# Side-chain substitutions in a minibinder against a Moorena protein

The starting design is a 65-residue minibinder whose two helices lie against a PEP-CTERM protein-sorting domain-containing protein from Moorena. All structures and binding changes here come from computation, not measurement.

Target: MNIKPSLMAAATVTIAASTLNAISAEAAVLDFDISPFTGDPATVNITLEEVGNDVKFNFEVTDTLADITGVFFDINDTFNLNSNDLSVSGNDVTGSLVTNTSNLGNGVNLNGGGPSNPGSFDFGLKIGTNGIGTDDIQSTSFTLSHATEALTLDMFEEQKFGVRLQSVGSNREGSSKLTAISPIKVIRPSDPKPVSVPEPSTLLGLGLFAVGLAGTRRIV

Starting design: SAEEIEKQYEANAAKFLKVQKQFIEARKLAPLEQRKEIEEQLNEVKAQFLAIEKEYFKLKAELAQ

Predicted complex (target, then binder):
Amino acid sequence: MNIKPSLMAAATVTIAASTLNAISAEAAVLDFDISPFTGDPATVNITLEEVGNDVKFNFEVTDTLADITGVFFDINDTFNLNSNDLSVSGNDVTGSLVTNTSNLGNGVNLNGGGPSNPGSFDFGLKIGTNGIGTDDIQSTSFTLSHATEALTLDMFEEQKFGVRLQSVGSNREGSSKLTAISPIKVIRPSDPKPVSVPEPSTLLGLGLFAVGLAGTRRIV
Amino acid sequence: SAEEIEKQYEANAAKFLKVQKQFIEARKLAPLEQRKEIEEQLNEVKAQFLAIEKEYFKLKAELAQ
Repeated sequence: MNIKPSLMAAATVTIAASTLNAISAEAAVLDFDISPFTGDPATVNITLEEVGNDVKFNFEVTDTLADITGVFFDINDTFNLNSNDLSVSGNDVTGSLVTNTSNLGNGVNLNGGGPSNPGSFDFGLKIGTNGIGTDDIQSTSFTLSHATEALTLDMFEEQKFGVRLQSVGSNREGSSKLTAISPIKVIRPSDPKPVSVPEPSTLLGLGLFAVGLAGTRRIV
Repeated sequence: SAEEIEKQYEANAAKFLKVQKQFIEARKLAPLEQRKEIEEQLNEVKAQFLAIEKEYFKLKAELAQ
């Protein structure tokens, strides 16, 4: 097999050779996209993975600018979890878990959409700061834990998920309400492989601040 | 002009979304010990874009006066 000519570590796809070593052993993940039942176009990728006895959730808006303001999910009732023993931890979490809801207050809700409306969720969680409509939580993560039981991905398979987005689009004026039923888990590679990451300062930093509105402000 | 500022902002937004997508894919493939560093770098990229966005909306508001 010929090696790709771009083997340099310069923010490029140089991981082709390492994929042969990515044999998954037992790393399970839920990984799925959700889409609007009402509101502006947007896609949120959701991933769940077990971390010790806990489950880590990741929510990322992948195809538009948006502000994640609320997340909603069910837990499979057959596991008989005591909801009072659940707790959540994440840097962007700004409220407690609310049970049996589609409305977190302050405009953060999954109402509307007529027949497409998903109904209430077992849990809802407020994301981001109150009173700032442009805090721009484009992606977020949090960890769910239980005081007396290990949480497993099986509890979140084939369950309803929802996301509320605000400030959607480049004009930051849209909103969206998204839902899907999660899939069953899949196995992903557990062995490390080198990955290239983009060069953030090179890709962002062009233009806007240097424009100065044509640089015509003169001192008199 | 307002059109030049908007064009530059939209170009920066498109770059940000492209870069974000690359970081998300890299995080999905990375070993657990690398993921924290990838998340920190993604947060830096998000912070850079938020600063650009704040300046854009500030300039847009000033031009509307």

On the binder's first helix, F16 and L17 meet the target loop around L65, Q20 hydrogen-bonds to the backbone of target V61, and R27 pairs with target E60. Binder F23 rests against target V197 and P198. On the second helix, E53 and F57 reach target R172. Each mutant is compared with the baseline, the best design so far.

## E39W

Q: What happens when tryptophan replaces E39 on the second helix?

A: The predicted effect is negative. Glutamate forms a salt bridge with target K56, whereas tryptophan only grazes target N58, E60 and S141, apparently a poor exchange for a charge pair.

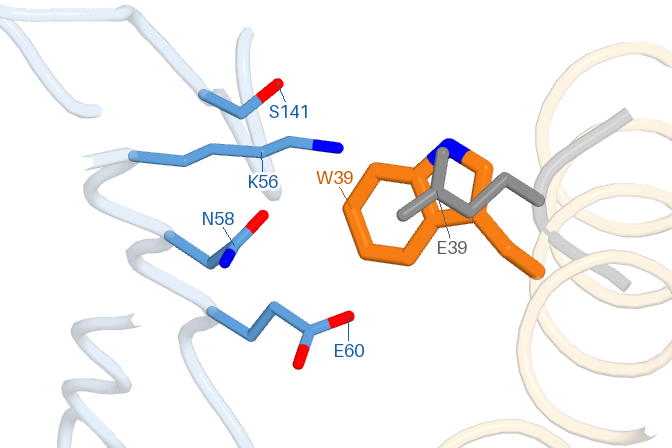
E39W beside target K56, N58, E60 and S141, with the old side chain gray, the new one orange and target residues blue. Only one of the repeated predictions is pictured each time, with dashes for its possible hydrogen bonds; the text follows the consensus of the predictions, so the two can differ.

## L17G+Q48A

Q: How does the binder fare with L17G on the first helix and Q48A on the second?

A: It comes out far behind in the prediction, with no reliable placement. L17 normally covers target D63, T64 and L65, while Q48 merely brushes the target. Glycine removes that cover and can loosen a helix, making it the likelier cause, though neither substitution is tested alone.

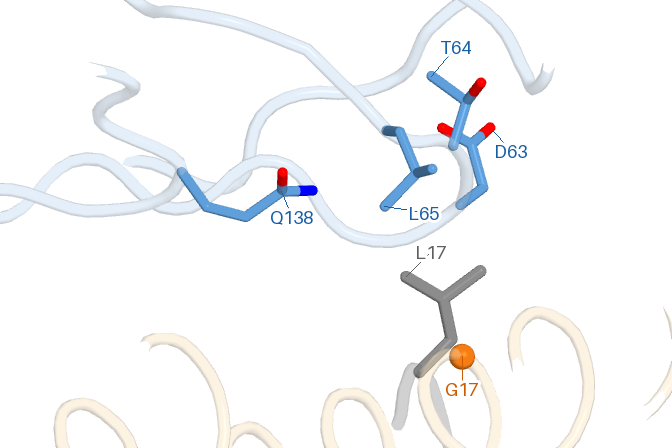
L17G beside target D63, T64, L65 and Q138.

## L17M+Q20N

Q: What about L17M+Q20N, both on the first helix?

A: Predicted binding is reduced. Methionine keeps leucine's contacts and adds target Q138, but asparagine loses the hydrogen bond to target V61. One carbon shorter than glutamine, it may simply lack the reach.

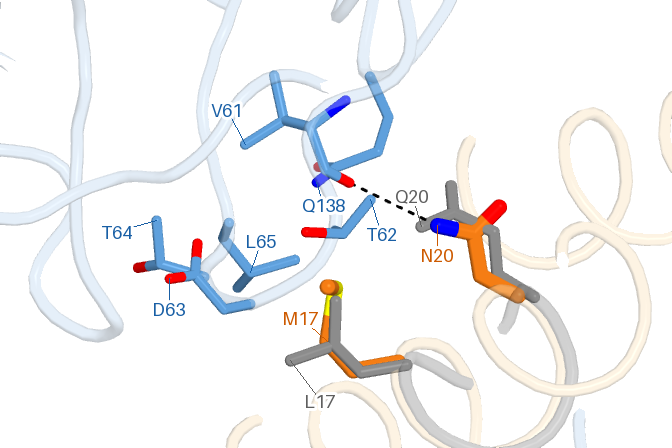
L17M+Q20N beside target V61 through L65 and Q138.

## I24V+R27K

Q: Further along that helix, what does I24V+R27K do?

A: The pair is predicted to destabilize the complex. Position 24 shifts its contact from target E60 to T62, while lysine retains the E60 salt bridge. Matching charge seems insufficient, and packing lost elsewhere, including against target L213, may contribute.

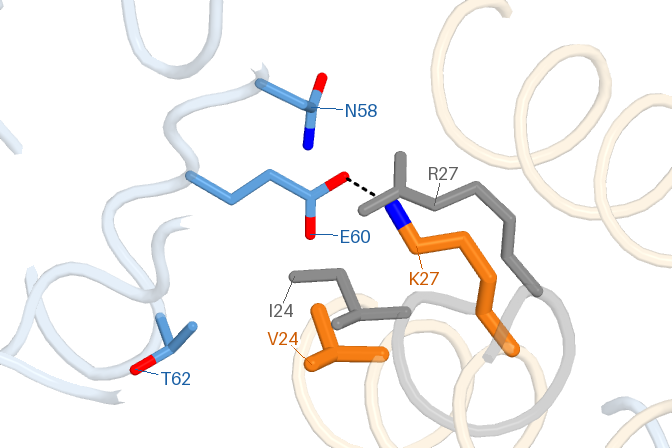
I24V+R27K beside target N58, E60 and T62.

## E10K+R27W

Q: How do the first-helix substitutions E10K and R27W compare with the baseline?

A: They come out behind in the prediction. K10 gains a hydrogen bond to target N171, but W27 lies against target R188 and gives up the E60 salt bridge. That loss plausibly outweighs the gain.

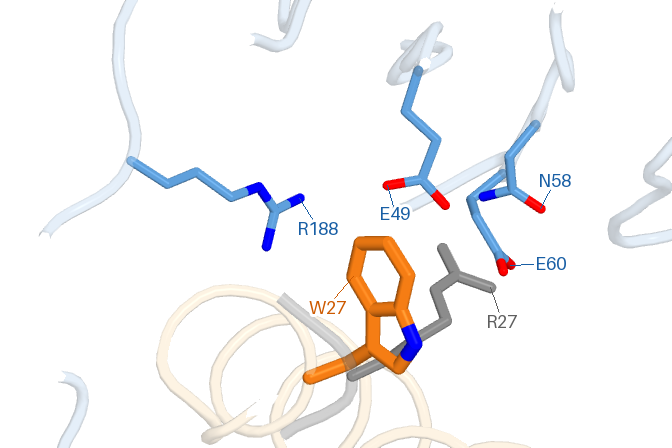
R27W beside target E49, N58, E60 and R188.

## F16Q

Q: What if F16, midway along the first helix, becomes glutamine?

A: Predicted binding is sharply reduced, and the binder's position becomes uncertain. The original ring sits against target L65 and Q138, probably supplying nonpolar packing that a flexible amide cannot match.

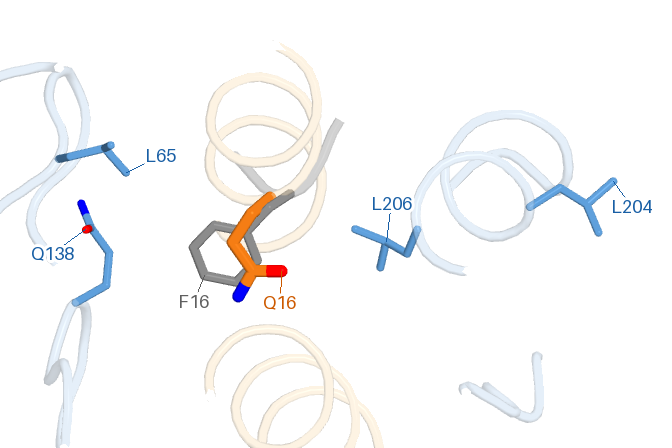
F16Q beside target L65, Q138, L204 and L206.

## L42D

Q: What is the effect of L42D on the second helix?

A: The predicted effect is negative. Leucine has no consistent target partner, but aspartate puts a negative charge near target E60. Repulsion is the likely explanation.

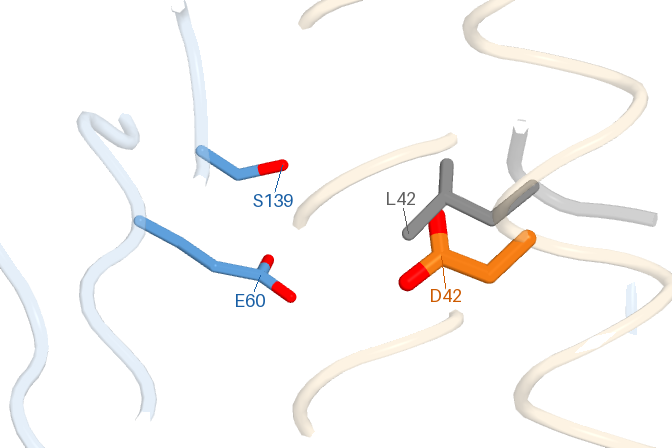
L42D beside target E60 and S139.

## R35K

Q: Early in the second helix, how does lysine compare with R35?

A: Predicted binding is improved, and R35K joins the baseline. Both side chains form a salt bridge with target E49, but arginine also lies close to positively charged target R188. Lysine appears to keep the attraction while easing the repulsion.

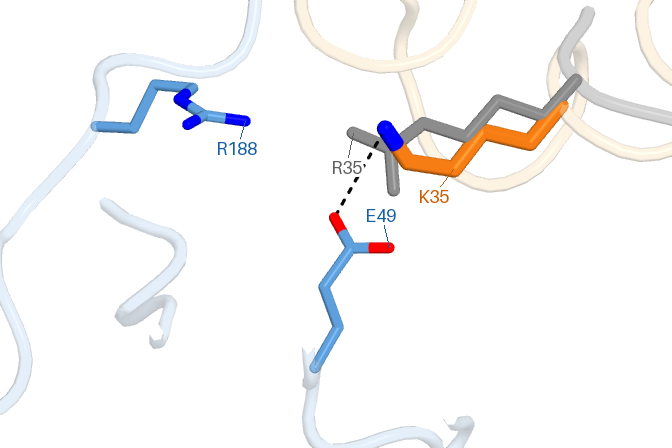
R35K beside target E49 and R188.

## E10Y+A13V

Q: What follows from E10Y+A13V on the first helix?

A: This mutant comes out ahead in the prediction and becomes the baseline. Tyrosine settles against target S170, which glutamate only skimmed, and valine adds S170 to alanine's contact with target L65. Fuller packing may explain the gain, although the pose shifts and the substitutions' contributions cannot be separated.

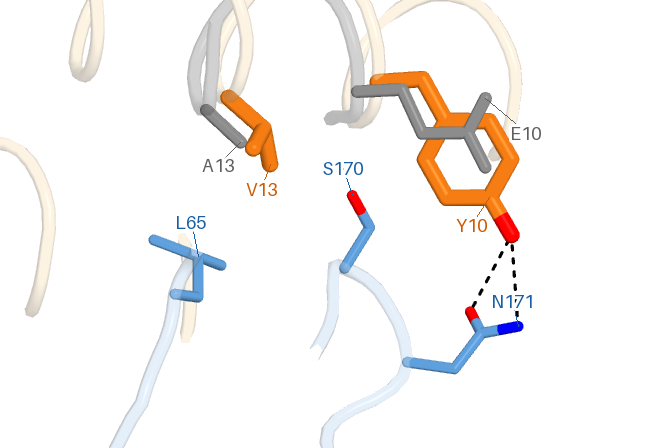
E10Y+A13V beside target L65, S170 and N171.

## F57N

Q: Near the end of the second helix, what does F57N do?

A: It is predicted to destabilize the complex greatly. Phenylalanine leans on target N171 and R172, while asparagine finds no lasting partner. The binder shifts and loses its salt bridge to target D31, suggesting that position 57 helps hold the overall pose.

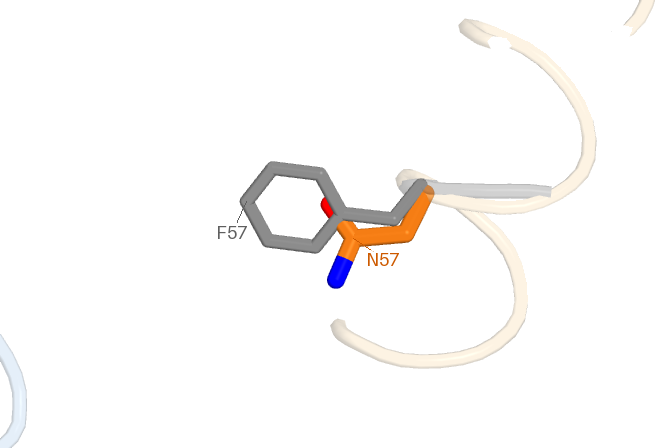
F57N, with the old binder overlaid on the new pose and no target residue close enough to draw.

## Q22Y

Q: How does the first helix respond to Q22Y?

A: Predicted binding is essentially unchanged, so the baseline keeps Q22. Tyrosine preserves contact with target P198 and hydrogen-bonds to the backbone of target S196. Meanwhile, binder K15 loses its bond to target T202, perhaps cancelling the benefit.

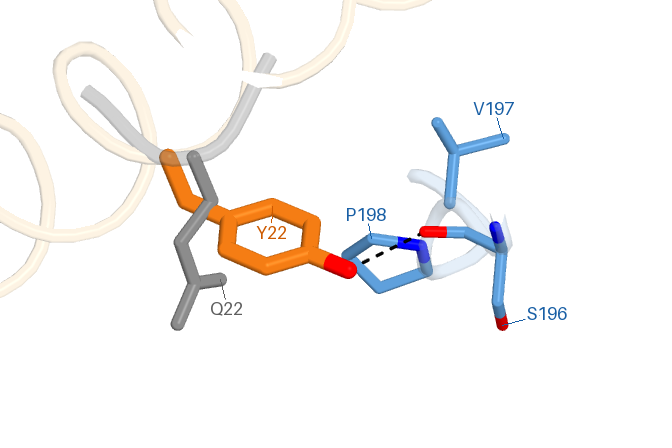
Q22Y beside target S196, V197 and P198.

## V19L+L50F

Q: What about a larger side chain on each helix, V19L+L50F?

A: The predicted effect is positive, and both are carried forward. L19 fits against target P198 and T202, where valine hardly reached T202. F50 lightly brushes target Q138 and R172, where leucine had no regular contact. The packing points toward L19, but the pair shares the credit.

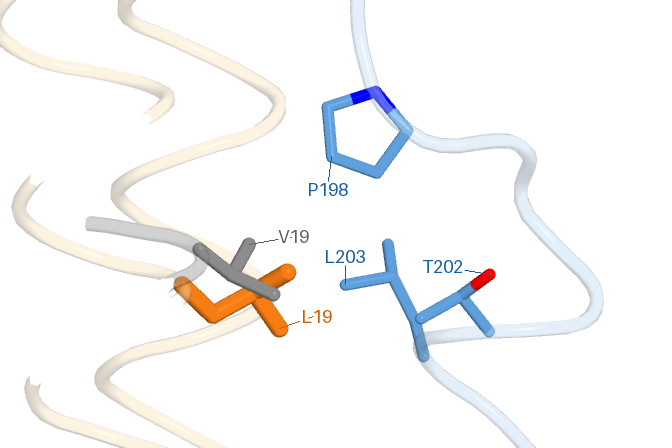
V19L beside target P198, T202 and L203.

## F57M

Q: What happens with methionine in place of binder F57?

A: The mutant comes out about level in the prediction, and F57 stays. Methionine keeps only a faint contact with target R172, so contacts alone do not explain why it matches the ring. Its long, flexible, nonpolar chain may be enough.

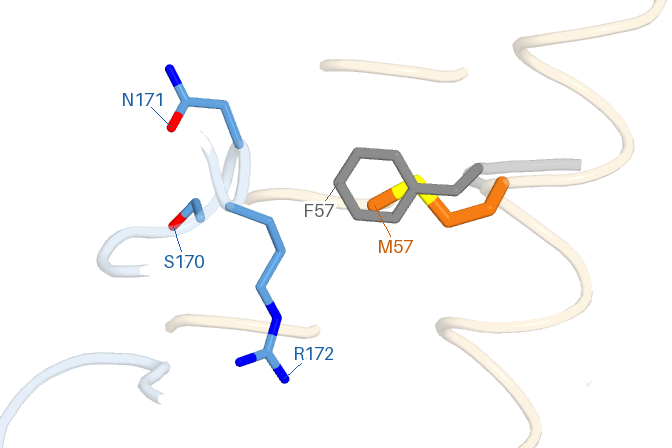
F57M beside target S170, N171 and R172.

## L19V+Q20V

Q: How do neighboring valines on the first helix, L19V+Q20V, fare?

A: The predicted effect is strongly negative. V19 loses leucine's packing, and V20 touches target E60 but cannot hydrogen-bond to V61 as glutamine does. The pose shifts, with binder R27 switching from target E60 to E49. Since earlier baselines tolerate V19, losing Q20 probably adds to the damage.

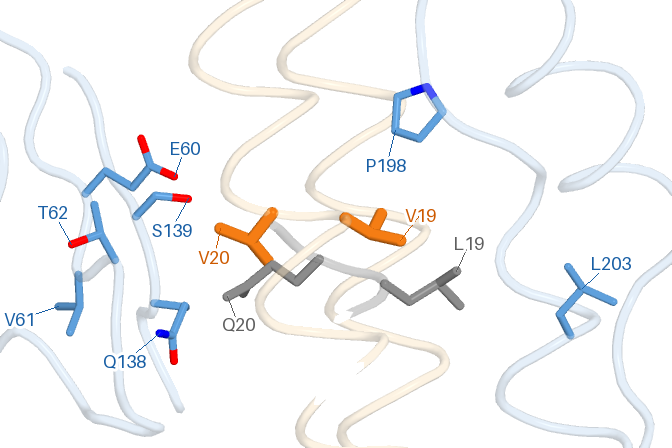
L19V+Q20V beside target residues including E60, V61, P198 and L203.

## L29T+F57L

Q: What comes of L29T+F57L, one near the end of each helix?

A: Predicted binding is reduced, leaving the baseline in place. Either residue at position 29 only skims target P192, K193 and V195. L57 loses the ring's contacts with target N171 and R172, which makes it the more plausible cause.

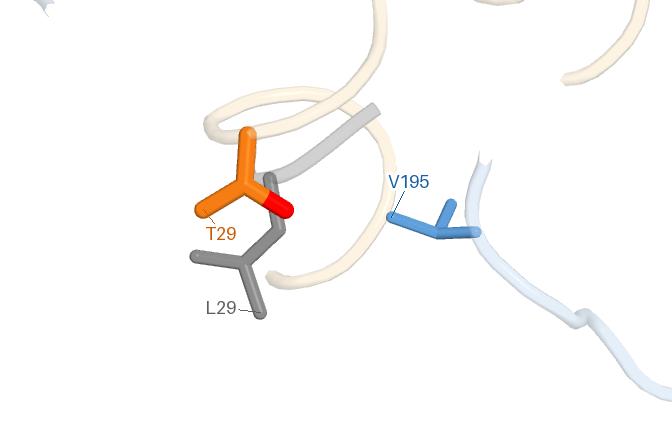
L29T beside target V195.

## The resulting design

The best design carries E10Y+A13V+V19L+R35K+L50F and comes out far ahead of the start in the prediction, with a confidently modelled interface.

Final design: SAEEIEKQYYANVAKFLKLQKQFIEARKLAPLEQKKEIEEQLNEVKAQFFAIEKEYFKLKAELAQ

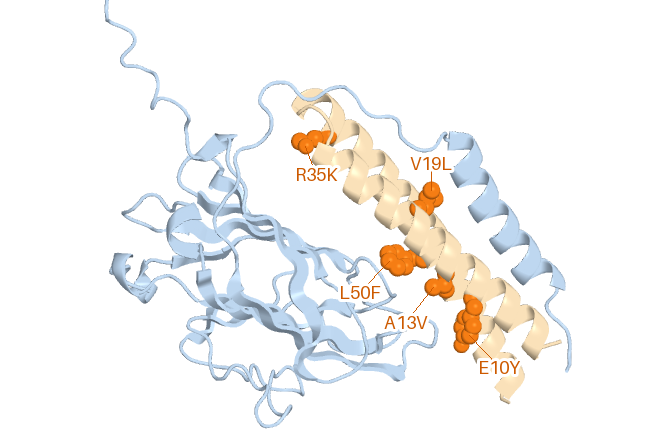
The final complex, with the target pale blue, the binder pale orange and side chains that differ from the start as orange spheres.

## What this target wants

The predictions favor a largely nonpolar face on the binder's first helix. F16 against target L65 has the clearest support. Paired substitutions also point to L17 beside target D63 and T64, Y10 and V13 at target S170, and L19 at target P198 and T202, the last tested together with F50.

Polar contacts appear to need the proper reach and charge: glutamine at binder position 20 for the backbone of target V61, and arginine at 27 for target E60. In the starting pose, glutamate beats tryptophan at binder position 39 and lysine beats arginine at 35, although neither salt bridge features in the final interface. At binder position 57, near target R172, phenylalanine or methionine is favored over asparagine and probably leucine.

The predictions argue against polar replacements for the rings at binder positions 16 and 57, glycine at 17, shorter side chains at 20, and like charges beside target E60 or R188.